Mutating a minibinder against a DUF5655 domain

A tryptophan on a beta strand is the landmark of this site on the DUF5655 domain-containing protein from Eubacteriales. Around it lie other hydrophobic side chains, a glutamate and two loop lysines. The binder was a helical protein of 77 residues. All structures and binding effects were computed, and none was measured.

Target sequence: MMDTNGEIEQYLDKYSDEIREMFMEIRKTVVEAGLDRVEERMWAKLPSYYVNERFVRVIPFKDHINIEASTLVKFANDLTQYKITPKGMLQIYTSQQIPKEILALVFKETFFG

Starting binder: QNLFEANDGYDLQMLEERLEYLRKRYSDFFKELGLDKSFSGAKYKASSSQIKEFREILKEYGFDDDLIEIVVKRLFQ

Folding the sequences together gives this model.
């Protein structure tokens, strides 16, 4: 049986090294924000991180990663250099830095707020 | 009625899980399209702007372009 790290690595095989590195950085931020309580699931083959029923979803694409977290809108003023779609997805492109500090706050608020 | 066919080459369980989630997550929009309940097999009426918004939602959740066009054709075309 493949462990979660192997499952995630296999899932990421189709993405560039750049996207894979971004994904793993975001994943680390999600897991740390959840304080040992995070369960990683491939929900409908999309990487998803749960604390009980609250979740963060991290969806890689060819040139960006979408992040779904219910509290993103609360932090929109801290994320003005990034696109938040009309549907509430945060998009981070390979040309951008990952806003780890703000994302940690978003994830903590989503999991525990 | 099943929106996807086994011969489409896609993971049907994955697709149905994503679509069921989206129906609840964007329930006002799906209700506007008549998609808030099970699929009837008939073609649904939608404006070009509604179809565009529907495509954008699917794309944001990782549907590839080929799959999006399959879904759009079965629902609206």
């Amino acid at each position: 049986m493949m462990d979660t790290n192997g499952e995630i690595e296999q899932y990421l095989d189709k993405y560039s090294d750049e996207i894979r590195e971004m994904f793993m950085e975001i994943r680390k931020t999600v897991v740390e924000a959840g304080l040992d309580r995070v369960e990683e699931r491939m929900w409908a083959k999309l990487p998803s991180y749960y604390v009980n029923e609250r979740f963060v979803r991290v969806i890689p694409f060819k040139d960006h990663i979408n992040i779904e977290a219910s509290t993103l809108v609360k932090f929109a003023n801290d994320l003005t250099q990034y696109k938040i779609t009309p549907k509430g997805m945060l998009q981070i492109y390979t040309s951008q830095q990952i806003p780890k500090e703000i994302l940690a706050l978003v994830f903590k608020e989503t999991f525990f707020g | 009625q099943n929106l996807f066919e086994a011969n489409d080459g896609y993971d049907l369980q994955m697709l149905e899980e994503r679509l069921e989630y989206l129906r609840k997550r964007y329930s006002d929009f799906f209700k506007e399209l008549g998609l808030d309940k099970s699929f009837s097999g008939a073609k649904y009426k939608a404006s070009s702007s509604q179809i565009k918004e529907f495509r954008e939602i699917l794309k944001e959740y990782g549907f590839d372009d080929d799959l999006i066009e399959i879904v759009v054709k079965r629902l609206f075309q």

The binder initially placed Arg18 and Tyr21 of helix 1 against the target's Trp43, while Glu60 and Tyr61 of helix 3 lay against the target's Met89. Each design was built on, and compared with, the baseline, meaning the best binder so far.

R25L with I57L was predicted to weaken binding. Arg25, in helix 1, had formed a salt bridge with the target's Glu68 and a hydrogen bond to the backbone of its Lys87. Leucine made neither, while Leu57 in helix 3 still rested against Lys87. Losing the charge pair was the likely cost.

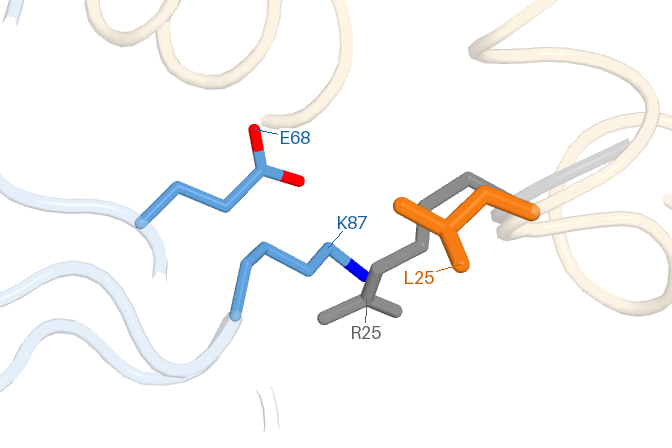
R25L is shown near target Glu68 and Lys87, with the old side chain gray, the new one orange and target residues blue. Throughout, dashed lines are the polar contacts of just the one model drawn; the description keeps to bonds found in a majority of the models.

Variant R25I/K59L behaved as a compromised binder in the model. Ile25 hydrogen-bonded to target Lys87 through its own backbone but could not pair with Glu68, and the binder's Glu60 lost its hydrogen bond to target Thr85. Position 59 in helix 3 only grazed target Phe61 either way, so suspicion again fell on position 25.

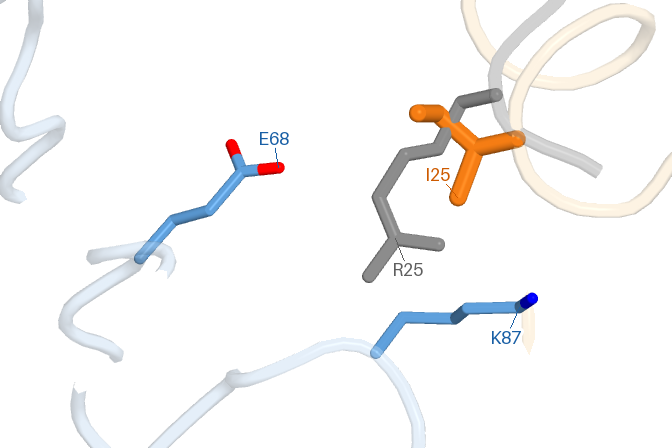
R25I is shown with target Glu68 and Lys87.

Against the target, the D11Q/R18W variant was predicted to perform far worse than the baseline. Neutralizing the binder's loop residue Asp11 removed a salt bridge to target Lys45. Trp18 kept arginine's contact with Trp43 and its hydrogen bond to the Ala44 backbone, but no longer packed against Leu46. Either loss could have mattered.

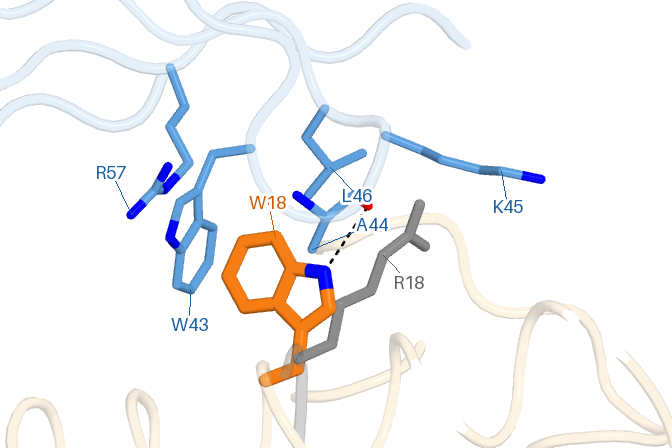
R18W is shown with target Trp43, Ala44, Lys45, Leu46 and Arg57.

The predicted bottom line on R18H with E60I was much poorer binding. Arg18 had reached target Trp43, Ala44 and Leu46, and Glu60 had hydrogen-bonded to Thr85 while lying against Thr85, Lys87 and Met89. Histidine is shorter than arginine, and an isoleucine side chain cannot hydrogen-bond. The complex could not be modelled reliably, so the new contacts were unknown.

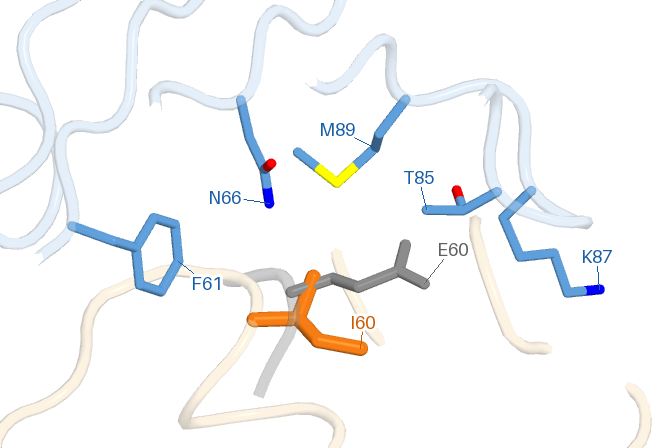
E60I is shown with target Phe61, Asn66, Thr85, Lys87 and Met89.

Y21I with Y61H sharply weakened predicted binding. Both tyrosines had hydrogen-bonded to target Glu68, with Tyr21 also packing against Trp43 and Phe55, and Tyr61 against Met89. Again no trustworthy complex emerged. Tyrosine offers a broad ring and a distant hydroxyl together, a combination that neither replacement could supply.

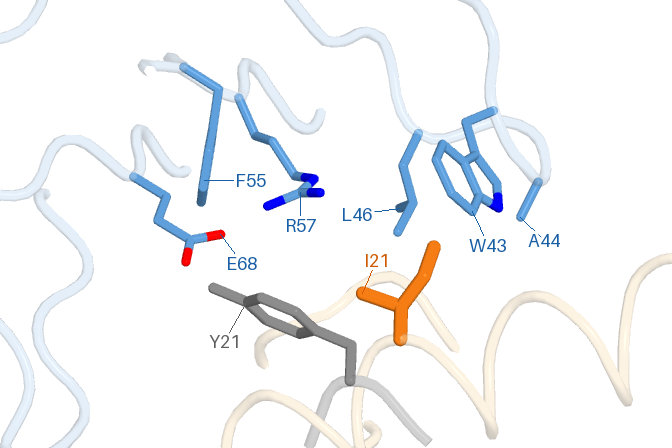
Y21I is shown with target Trp43, Ala44, Leu46, Phe55, Arg57 and Glu68.

Variant R25Y/I57V was modelled as a severely compromised binder. Tyr25 scarcely reached target Glu68 and lost arginine's bond to the Lys87 backbone, whereas the smaller Val57 still met Lys87. A polar hydroxyl seemed a poor substitute for a positive charge, although the valine may have contributed.

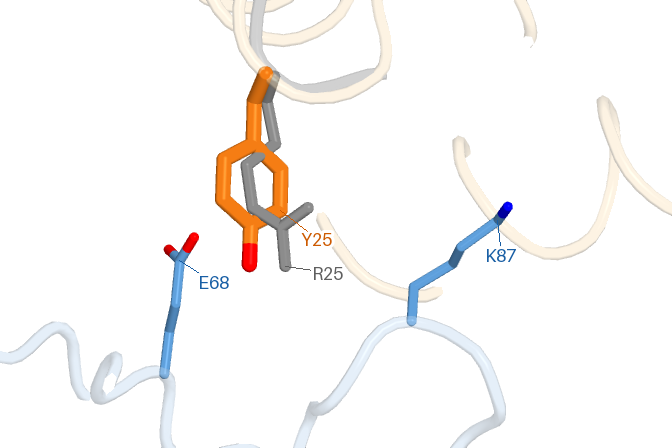
R25Y is shown with target Glu68 and Lys87.

The E17D/R18G variant fared far worse than the baseline in the prediction. In helix 1, the shorter Asp17 touched target Ala44 but lost glutamate's hydrogen bond to its backbone. Gly18 gave up nearly all of arginine's contacts, and glycine also tends to destabilize helices. New packing by the binder's Tyr21 and Tyr61 apparently could not compensate.

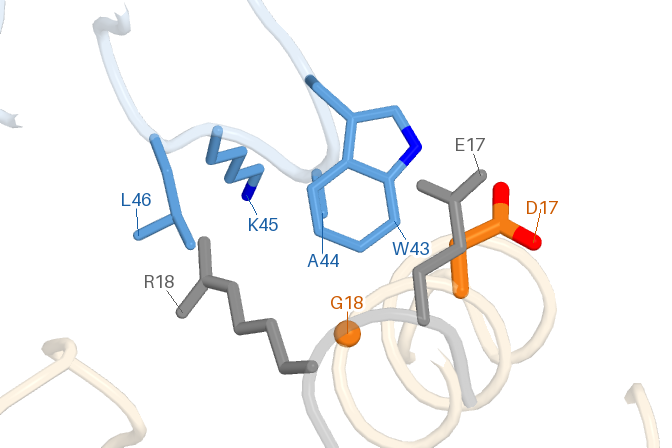
R18G and E17D are shown with target Trp43, Ala44, Lys45 and Leu46.

For Y26R with E56R, the computed result was much poorer binding. Arg26, in a binder loop, lay against target Lys87 as tyrosine had, and Arg56 in helix 3 brushed Thr85, where glutamate had made no lasting contact. Elsewhere, the binder's Arg18 lost Trp43, Ile57 lost Lys87, and Glu60 lost its bond to Thr85. Added positive charge near a target lysine may have unsettled the interface.

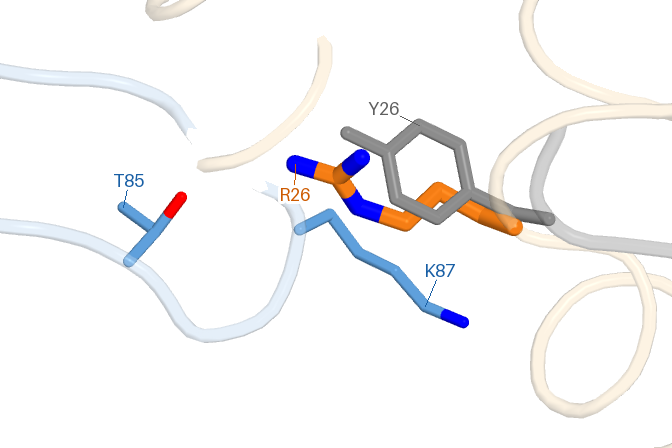
Y26R is shown with target Thr85 and Lys87.

E17Q with R18Q was predicted to weaken binding. Gln17 kept the hydrogen bond to the target's Ala44 backbone, and both glutamines touched Trp43. However, position 18 lost Leu46 and its own bond to Ala44, and the binder's Asp11 let go of Lys45. Glutamine perhaps lacked the reach to do all that arginine did.

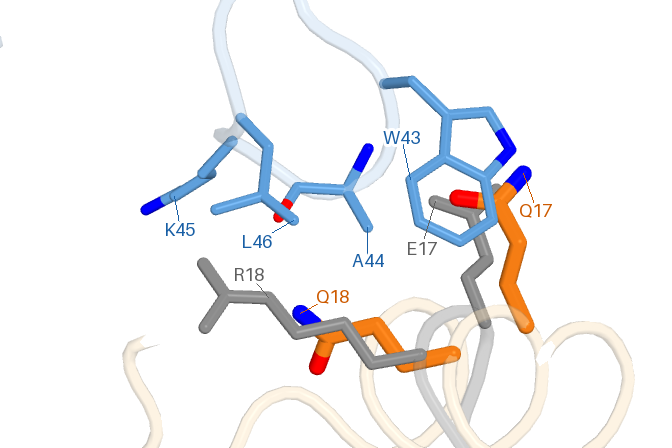
R18Q and E17Q are shown with target Trp43, Ala44, Lys45 and Leu46.

Variant R25K/Y44V behaved as an improved binder in the model and became the baseline. Lys25 preserved the salt bridge with target Glu68 but dropped the bond to the Lys87 backbone, suggesting that charge was what this position chiefly needed. The binder's loop position 44 made no lasting target contact as either residue. These contacts did not explain the gain, and neither mutation was tested alone.

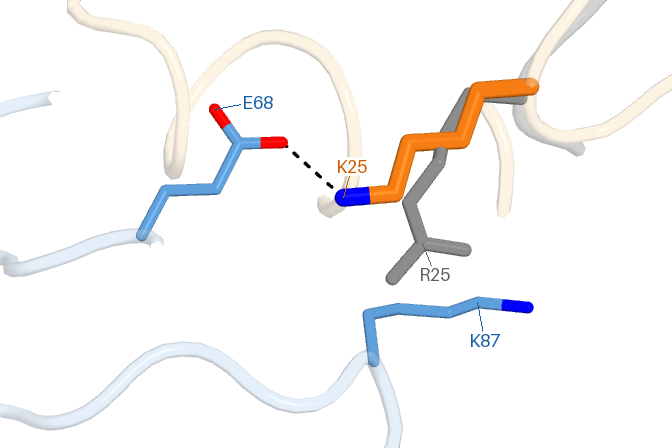
R25K is shown with target Glu68 and Lys87.

The E53S/E60D variant was predicted to perform on par with the baseline and was not kept. In helix 3, Ser53 gave up the salt bridge and packing that Glu53 now had with target Lys87. Asp60 reproduced glutamate's contacts with Asn66, Thr85 and Met89. A shorter acid thus appeared adequate at position 60, and the bridge from position 53 dispensable.

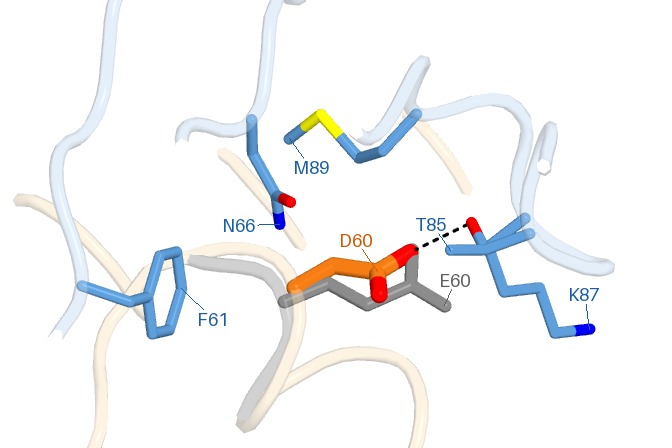
E60D is shown with target Phe61, Asn66, Thr85, Lys87 and Met89.

The verdict on F4Y with E17H was essentially unchanged predicted binding, so the baseline stood. The binder's loop position 4 had no stable target contact before or after. His17 only skimmed target Trp43 and Ala44, losing glutamate's bond to the Ala44 backbone. That bond therefore seemed to matter little, which pointed toward Arg18 in the earlier paired mutations.

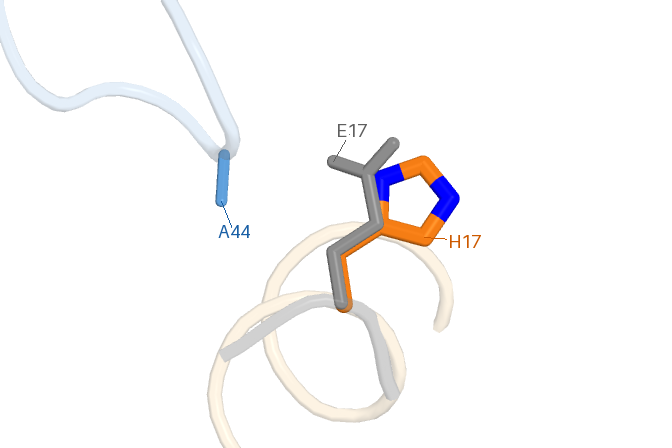
E17H is shown with target Ala44.

I57L with G62A improved predicted binding, and both were carried forward. Leu57 packed against target Lys87 as isoleucine had, and Phe29 of the binder's helix 2 joined it there, while Glu53 lost its packing and Glu17 its bond to Ala44. In the loop after helix 3, Ala62 settled against target Phe61, which glycine had only grazed. A methyl group against an aromatic ring was a plausible gain, though its share could not be separated from leucine's.

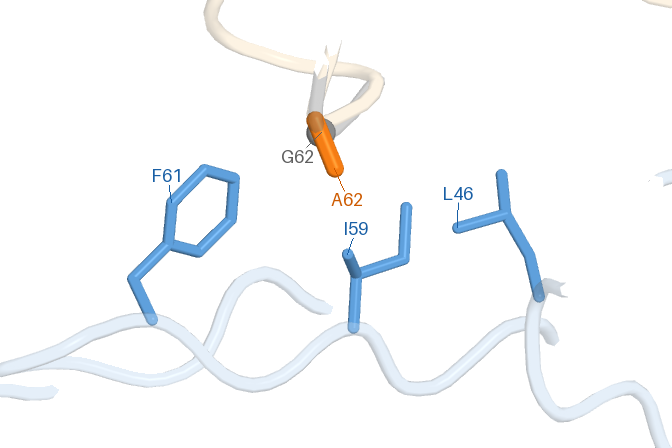
G62A is shown with target Leu46, Ile59 and Phe61.

Variant E5D/L35F was modelled as equivalent to the new baseline and was set aside. Both positions lay in binder loops without lasting target contact, so the shorter acid and the added ring apparently had nothing to engage.

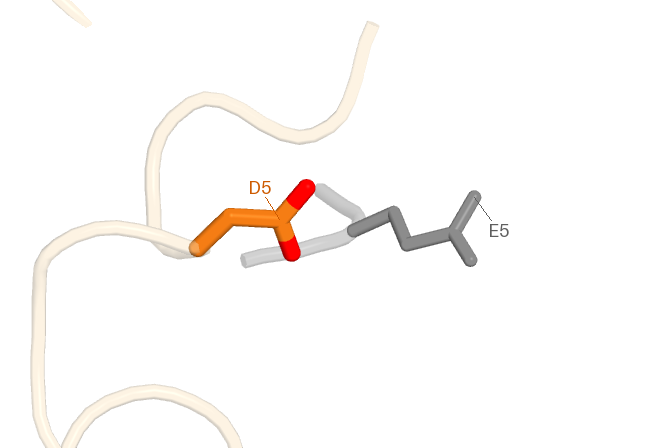
E5D is shown with the old binder laid onto the new pose and no target residue close enough to draw.

Against the target, the Q50K/D64P variant was computed to perform on par with the baseline, which stayed in place. Position 50 in helix 3 and position 64 in a loop formed no persistent target contacts, before or after. That probably explained why the added positive charge was tolerated here.

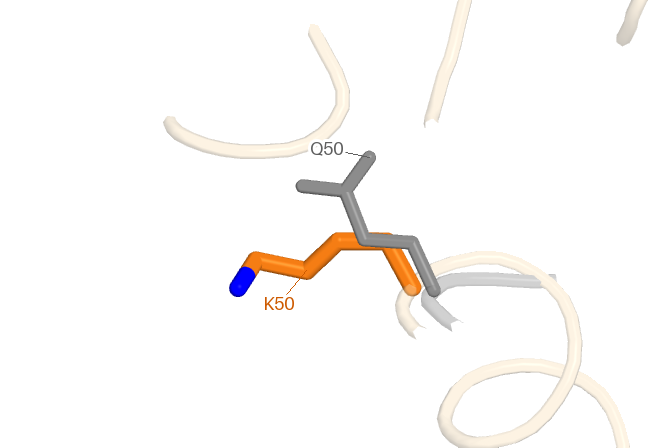
Q50K is shown with no target residue close enough to draw.

The bottom line on N7P with L75F was no appreciable change in predicted binding, and neither was retained. Proline restricts a loop, and phenylalanine added bulk to helix 4, but neither position engaged the target with its old or new residue.

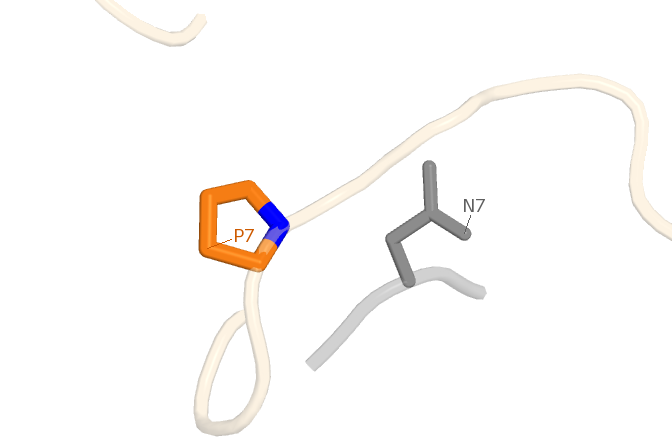
N7P is shown with the old binder laid onto the new pose and no target residue near enough to draw.

E53Q with Y61R greatly weakened predicted binding. Gln53 lost the salt bridge to target Lys87, a loss tolerated earlier with serine. Arg61 replaced tyrosine's hydrogen bond to Glu68 with a salt bridge and still touched Met89, but stopped packing against Glu68. A new charge pair seemed unable to replace the fit of the ring.

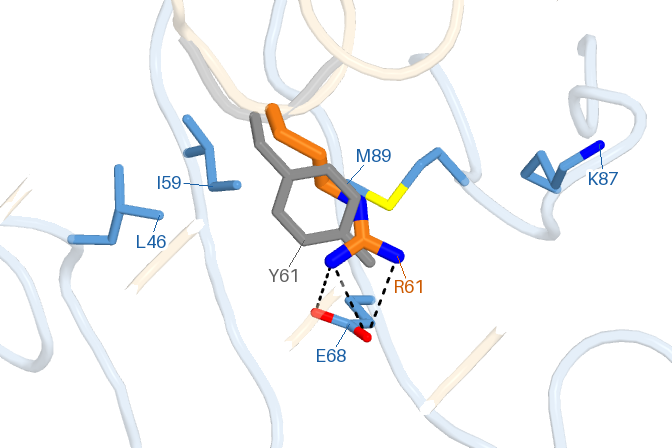
Y61R is shown with target Leu46, Ile59, Glu68, Lys87 and Met89.

Variant E60D/Y61R also behaved as a badly compromised binder in the model. Asp60 again kept glutamate's contacts, making Arg61 the likelier cause. It paired with target Glu68 and touched Leu46 but left Met89, while the binder's Lys25 lost its bridge to Glu68 and Phe29 slipped off Lys87. Here the two positive side chains may have competed for one carboxylate.

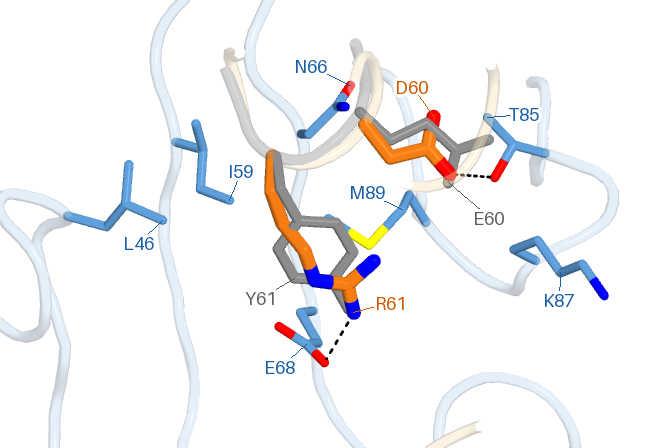
E60D and Y61R are shown with target Leu46, Ile59, Asn66, Glu68, Thr85, Lys87 and Met89.

The R18I/A62G variant was predicted to perform far worse than the baseline. Ile18 retained packing against target Trp43 and Ala44 but lost Leu46 and the bond to the Ala44 backbone, and the binder's Asp11 lost its bridge to Lys45. Gly62 largely withdrew from target Phe61. Both helix 1 and the loop gave up contacts, so the cost could have been shared.

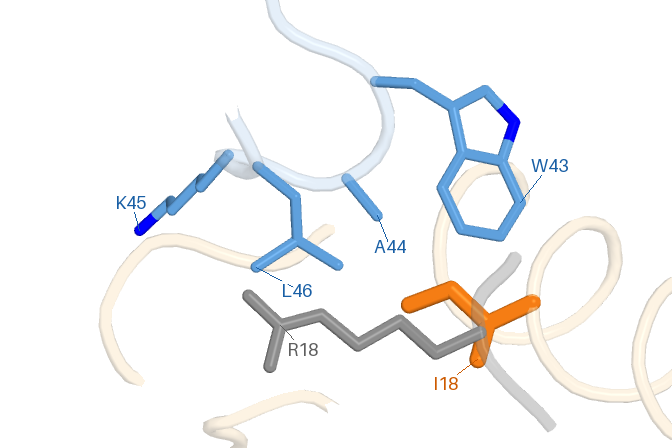
R18I is shown with target Trp43, Ala44, Lys45 and Leu46.

The best design overall carried R25K, Y44V, I57L and G62A. It had a confidently modelled interface and was predicted to bind far better than the starting binder.

Final binder: QNLFEANDGYDLQMLEERLEYLRKKYSDFFKELGLDKSFSGAKVKASSSQIKEFRELLKEYAFDDDLIEIVVKRLFQ

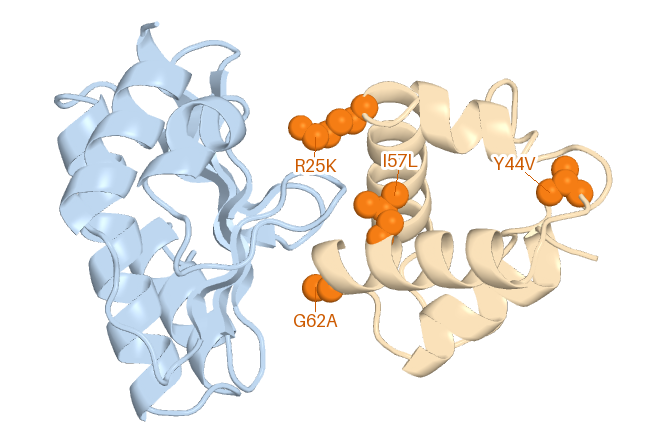
The final complex is shown with the target pale blue, the binder pale orange and the mutated side chains as orange spheres.

The predictions favored arginine at binder position 18, long enough to lie across target Trp43 and Leu46 while hydrogen-bonding to the Ala44 backbone. Beside it, they retained Asp11 and Met14 against target Lys45. Around target Glu68, they favored tyrosines at binder positions 21 and 61, whose rings also covered Trp43, Phe55 and Met89, and a positive charge at 25, with lysine in the best design.

Elsewhere, the models favored an acid of either length at binder position 60 for target Thr85, Tyr26, Phe29 and Leu57 along target Lys87, and Ala62 against target Phe61. Because mutations came in pairs, these preferences remained inferences. Binder positions 17 and 53 appeared flexible, and most changes away from the interface made little predicted difference. The changes to avoid, by these predictions, were replacing Arg18, removing the charge at 25, giving up the interface tyrosines, and adding arginines near the target's Lys87.